Q: The target is a TIGR03066 family protein from Gemmataceae.

Target sequence: MKRFAAVVIALAVVGIARAEEKANPTGTWKWTTEFGGKKRETTLKLKLEGDKLTGSMPGRQNTETKIENGTFKNGEVSFTVTREFQGNKVTSKYTAKITGDTMKGTIETERDGKTQKRDFEAKRATD

Starting binder sequence: GEDEEELDVDEMLEFIIYLEFIVKEDEEGGEGALSNEEEIQQAIQLAEPLEEAVEELEDEDDKRILKRILRKIRRKLRRKLRRLSQ

Predicted structure:
Amino acid sequence: MKRFAAVVIALAVVGIARAEEKANPTGTWKWTTEFGGKKRETTLKLKLEGDKLTGSMPGRQNTETKIENGTFKNGEVSFTVTREFQGNKVTSKYTAKITGDTMKGTIETERDGKTQKRDFEAKRATD
Amino acid sequence: GEDEEELDVDEMLEFIIYLEFIVKEDEEGGEGALSNEEEIQQAIQLAEPLEEAVEELEDEDDKRILKRILRKIRRKLRRKLRRLSQ
């Protein structure tokens, strides 16, 4: 029995012309992850200052997880997030292409040399 | 709000997604995502405290769903560990 992540719907019409000229990662981005048939929204805040990409994933009570190793090049963002829970550590690498108000790419989670990849598609939200 | 949250579901999901991937690869009879006893024990050491943390969640649907996922993961990990230890 297999459970599928949210279906990737390609909406190329909205962002094609903008993405190739002036992709801008700065802003708030949101996407949905499904687990057990329930949807959960993830928020990512990014800021590009010069060539430096910084950001965070907000949590409850104004807690935030900062991204690391952020880059923005040729319309593509790349960064990592490391999470630690009771001595357990995983690292997730995000790589995605920005097309207008859409960010589409992959999340690669790694622990002890094992790698798991999944797709994600985020939409720009109001700050 | 003046909620006191000990655990953020977003933080837990990265660990749970990792565990589900490892177990899924093993269940499909493919490449050994859990290829030795140490890897299986490390996965169990992650899954057990996650199960405890899920019990503290306020959202009953989240709690029910995540408990089911983690229990399945733990059962498969324990079965795999027994096979490799014998």

A: All structures and outcomes here are computed, not measured, and come from assessing predicted complexes at their interface.

Q: With the starting binder as the baseline, what do E14N and L46M do?

A: Predicted binding is far weaker, and no reliable pose emerges. In the baseline, E14 on helix 1 packs against the target's R83, hydrogen bonds to its S92 and forms a salt bridge with its R118. L46 on helix 2 rests on target N88 and R111. Asparagine is shorter and uncharged, so losing the salt bridge is a plausible cause, though either replacement could contribute.

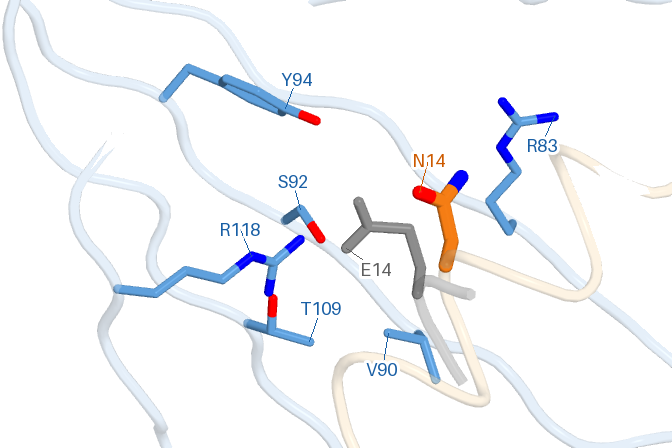
E14N near target R83, S92 and R118, with the old side chain gray, the new one orange and target residues blue. Here and below, any dashes link polar atoms that lie close in one sampled model; the text counts only contacts that most of the models share.

Q: What about F21Y, Q42E and L66F?

A: The design ranks about the same, so the baseline stays. On helix 1, Y21 keeps the contact with target Q116 but drops T115. On helix 2, E42 gains a salt bridge and a backbone hydrogen bond with target R111, yet sits near the like charge of target D112. On helix 3, F66 adds target R40 to its contact with F35. Gains and losses may cancel.

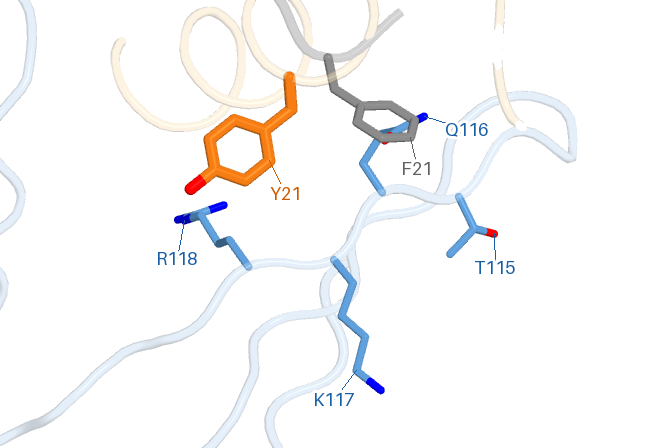
F21Y beside target T115, Q116 and R118.

Q: How do E14K, E28D and L66I fare?

A: This is a much poorer predicted binder, with no dependable pose. Lysine puts a positive charge where E14 sits among the target's arginines, making repulsion a likely reason. E28, on helix 1, has no steady target contact to lose, but L66 packs on target F35, so its replacement may also matter.

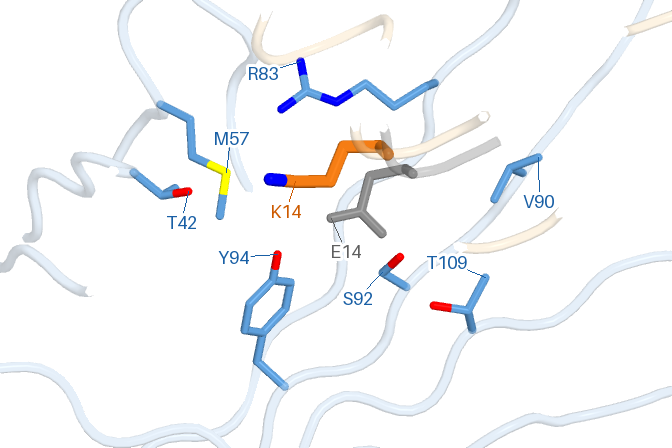
E14K near target R83, S92 and Y94.

Q: And E39D alone?

A: Predicted binding is essentially unchanged, and E39 stays. This helix 2 glutamate forms a salt bridge with target K114, whereas the shorter aspartate makes no steady contact. That bridge appears dispensable.

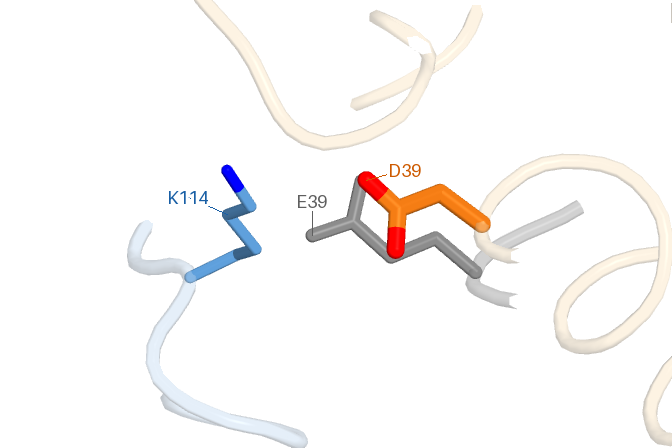
E39D with target K114.

Q: What happens with V9Y?

A: It ranks lower than the baseline. V9, on helix 1, packs against target R40. Tyrosine keeps that contact and reaches target R60, while the binder's I65 loses touch with target F35. The larger ring may disturb the fit, but the contacts give no clear explanation.

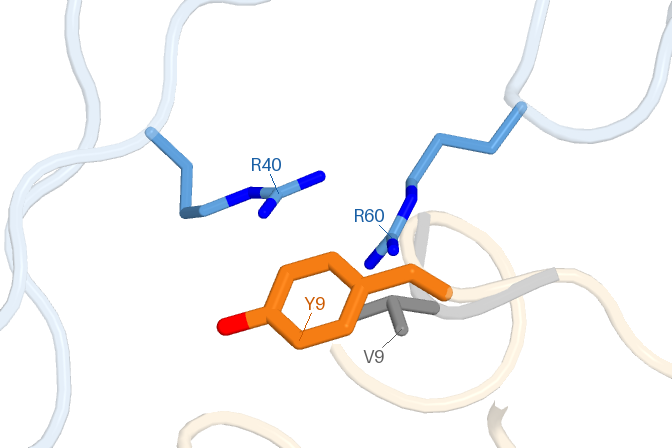
V9Y beside target R40 and R60.

Q: What does F15Q do?

A: The design is expected to be a far weaker binder, and its placement becomes uncertain. F15, on helix 1, lies across target R83, E84, F85, N88 and V90. Glutamine offers no broad, flat surface to cover that patch, suggesting that the ring is an anchor.

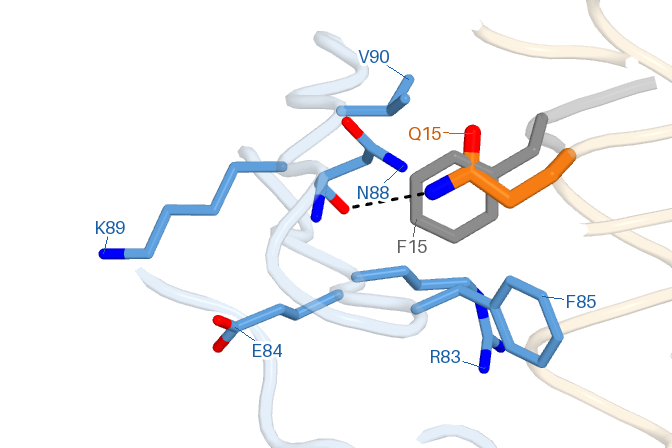
F15Q among target R83, F85, N88 and V90.

Q: How does I65F compare?

A: It ranks level with the baseline and is not kept. I65, on helix 3, packs on target F35 and K38. Phenylalanine adds target G36, while the binder's D59 loses its salt bridge to target K38. Extra bulk seems tolerated without benefit.

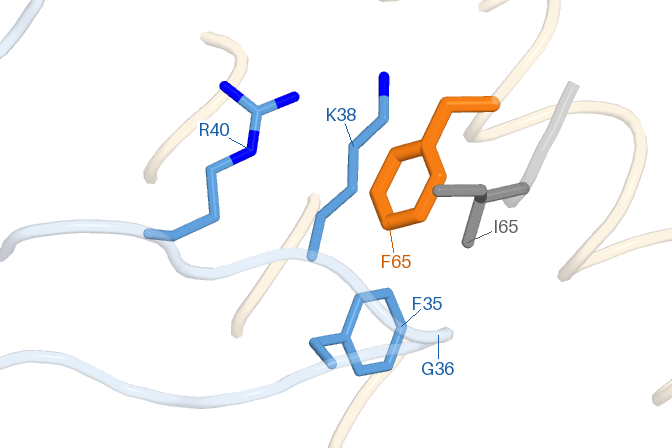
I65F near target F35, G36 and K38.

Q: And E14R?

A: Predicted binding is much weaker, with no trustworthy pose. This replacement isolates position 14: a positive side chain now faces target R83 and R118 in place of the acid. Asparagine and lysine also appear in designs that rank far lower, so the site probably needs a negative charge.

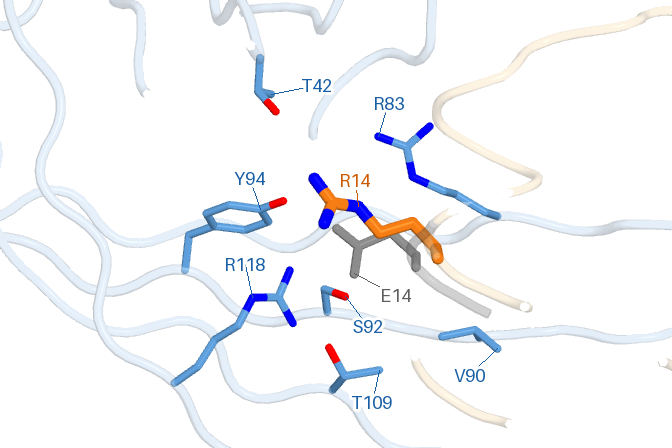
E14R near target R83, S92 and R118.

Q: What comes of L50R with L66V?

A: The pair ranks far lower, and the complex cannot be modelled with confidence. L50, on helix 2, packs on target F85, and L66 on target F35. Arginine brings charge to one hydrophobic contact while valine shortens the other. Either could be responsible.

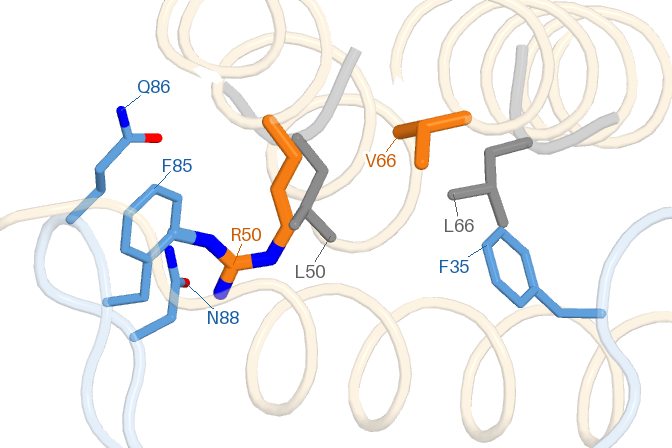
L50R and L66V with target F35 and F85.

Q: What about I17V with L50F?

A: The result is a far poorer predicted binder without a settled pose. I17, on helix 1, packs against target R118, and valine has less reach. Phenylalanine at 50 stays hydrophobic but may crowd target F85 or the binder's own helices. The effects cannot be separated.

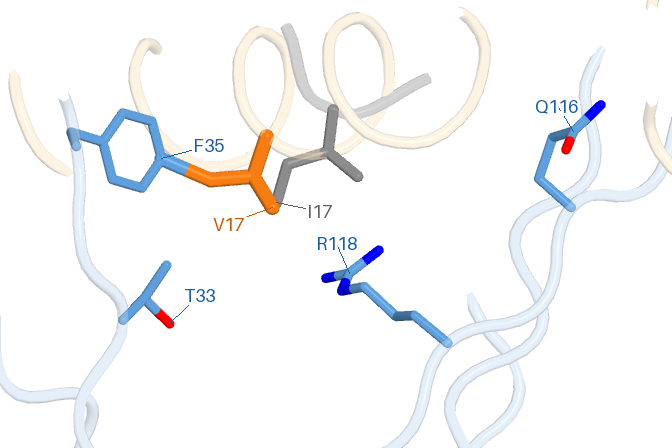
I17V near target F35, Q116 and R118.

Q: How does L46Q fare?

A: Predicted binding is weaker. Glutamine keeps leucine's packing on target R111 and adds a hydrogen bond to it, but lets go of target N88. The binder's L7 also leaves target F85. The new polar bond apparently does not make up for leucine's nonpolar fit.

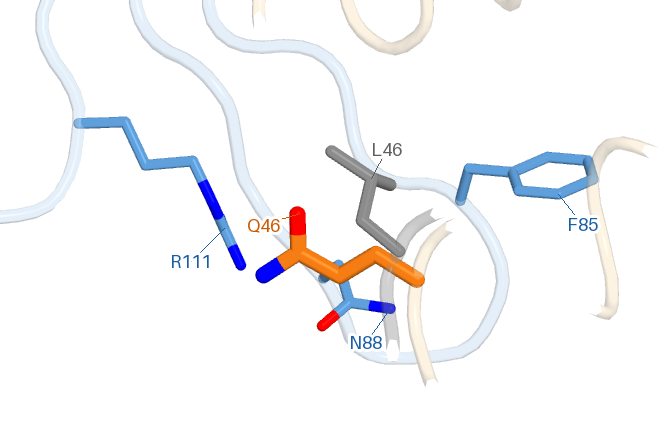
L46Q among target F85, N88 and R111.

Q: And E5V, I17D and I65L together?

A: They rank lower, and the pose is uncertain. E5, in the opening loop, only grazes target R60. Aspartate shortens and charges the side chain that packs on target R118, and leucine reshapes the one against target F35 and K38. Without a reliable structure, the cause remains open.

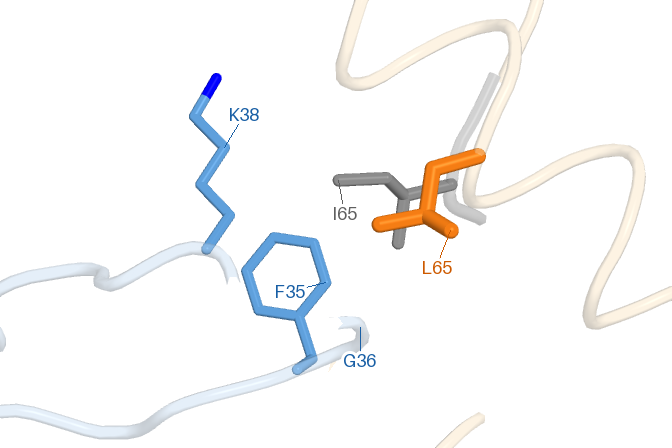
I65L near target F35, G36 and K38, with the variant laid onto the earlier design's pose.

Q: What does F21W do?

A: It is a better predicted binder and becomes the baseline. Phenylalanine packs on target T115 and Q116, and tryptophan extends this to K114. The larger ring probably covers more of that strand, which tyrosine does not do. The binder's I17 and E20 also meet target F35, although its I65 loses that contact.

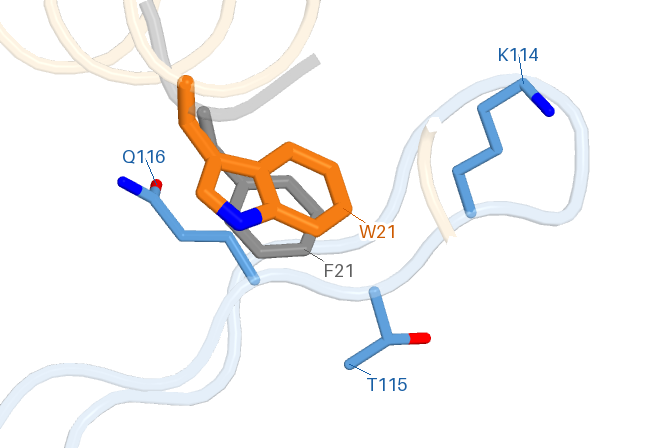
F21W against target K114, T115 and Q116.

Q: From there, what about G32D and D62E?

A: The design is expected to be a weaker binder, so neither is kept. In the loop after helix 1, G32 only brushes target K114, while aspartate packs against it and makes a backbone hydrogen bond. On helix 3, D62 forms salt bridges with target K38 and R40, but glutamate retains only R40. The binder's I16, I17 and E20 also leave target F35. These losses may outweigh the gain.

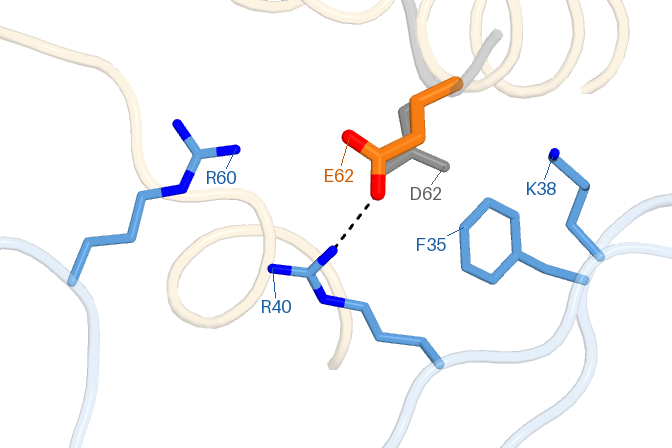
D62E near target F35, K38 and R40.

Q: How do Y18F and A33F compare?

A: Predicted binding is stronger, and both join the baseline. On helix 1, Y18 packs on target R111 and hydrogen bonds to its backbone. Phenylalanine gives up that bond but packs across target T109, E110, R111, K114 and Q116. In the loop, F33 keeps alanine's backbone hydrogen bond to target K114 and adds packing. Both rings may benefit from the nonpolar stems of these long side chains, though neither can be credited alone.

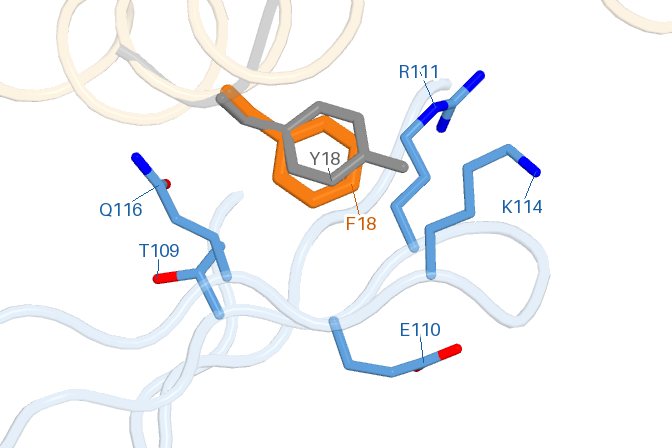
Y18F among target T109, R111, K114 and Q116.

Q: What happens with F15Y, I17Q and D61E?

A: This design ranks higher and becomes the baseline. Y15 keeps a ring on target R83, F85 and V90, losing N88 and K89 but hydrogen bonding to the backbone of E84. Q17 preserves isoleucine's packing on target F35 and R118 and adds a hydrogen bond to Q116. On helix 3, E61 forms a salt bridge with target K38, which aspartate hardly reaches. Adding polar bonds while retaining most of the packing may explain the combined gain.

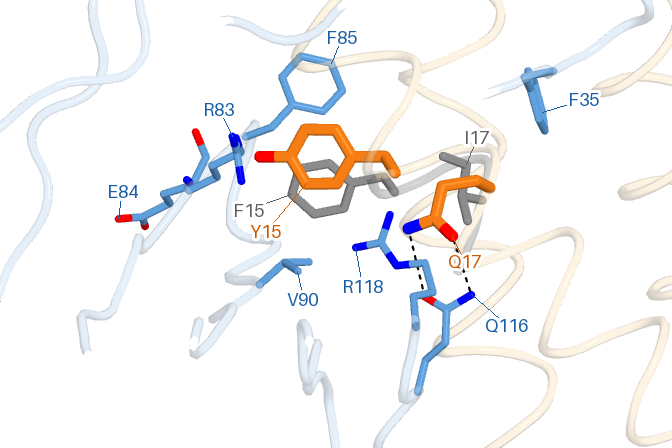
F15Y and I17Q with target F35, E84, F85, Q116 and R118.

Q: And E58D?

A: Predicted binding holds steady, as does the baseline. Neither acid makes a lasting target contact from this loop before helix 3, which fits the lack of effect.

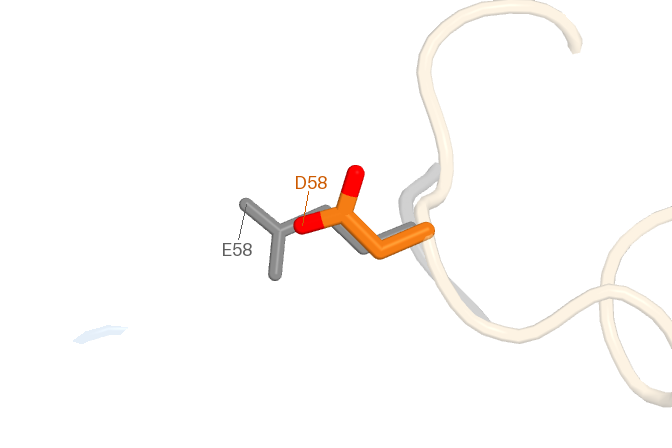
E58D, with no target residue close enough to be drawn.

Q: What do L34V, A53S and K67R do?

A: They give a much poorer predicted binder and are dropped. In the loop, L34 skims target K114, and valine gains a backbone hydrogen bond to it. Position 53 on helix 2 only grazes target F85 before and after, and position 67 on helix 3 has no steady contact. The binder's V9 and Q17 lose hydrogen bonds to target Q61 and Q116, respectively, but the contacts hardly explain so large a fall.

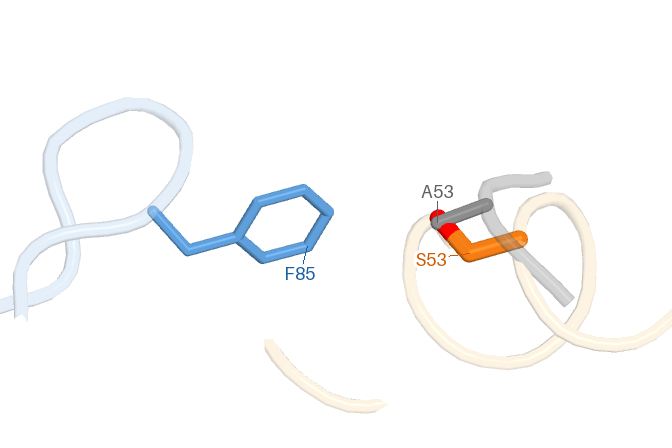
A53S beside target F85.

Q: How about I22F with L46V?

A: Predicted binding is far weaker, so the baseline stands. On helix 1, F22 packs on target K114 just as isoleucine does. V46 keeps target N88 but loses R111, and the binder's L7 leaves target F85. As with L46Q, part of leucine's packing disappears, which may matter, though the added bulk at 22 could also hurt.

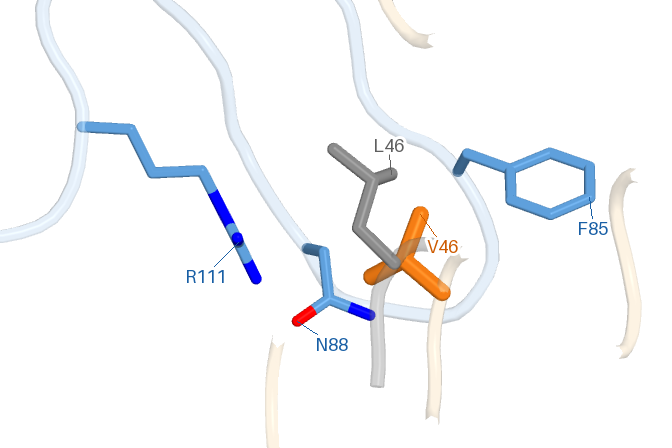
L46V near target F85, N88 and R111.

Q: Which design is best overall?

A: The baseline carrying F21W, Y18F, A33F, F15Y, I17Q and D61E. It ranks far higher than the start, and its interface is predicted with confidence.

Final binder sequence: GEDEEELDVDEMLEYIQFLEWIVKEDEEGGEGFLSNEEEIQQAIQLAEPLEEAVEELEDEEDKRILKRILRKIRRKLRRKLRRLSQ

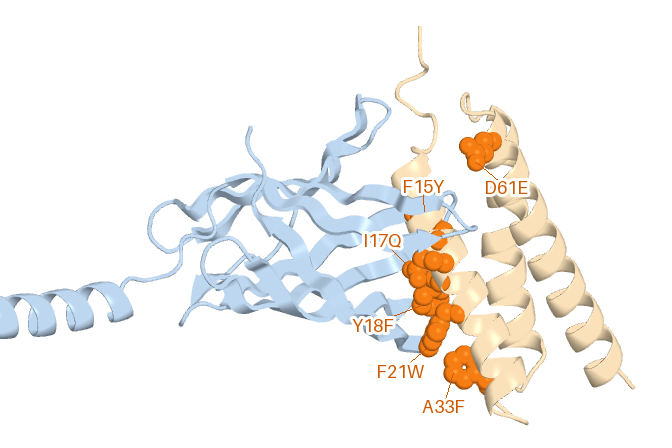
The whole final complex, with the target pale blue, the binder pale orange and side chains that differ from the start as orange spheres.

Q: What does this target want from a binder?

A: The predictions favor an interface centered on helix 1, with glutamate at 14 facing target R83 and R118, and an aromatic ring at 15 over target F85 and V90. They favor tryptophan at 21 along target K114 to Q116, and leucine at 46 against target N88 and R111.

With support only from combined replacements, they also favor phenylalanines at 18 and 33 around target K114, glutamine at 17 beside target Q116, and E61 and D62 near target K38. Hydrophobic binder residues cover the target's phenylalanines, with L50 on F85, and L13, L66 and I69 on F35.

They disfavor a positive charge at 14, losing the ring at 15, tyrosine at 9 and glutamine at 46, and suggest caution in replacing L50. An added hydrogen bond or salt bridge does not guarantee stronger predicted binding, and seems most useful when the surrounding packing survives.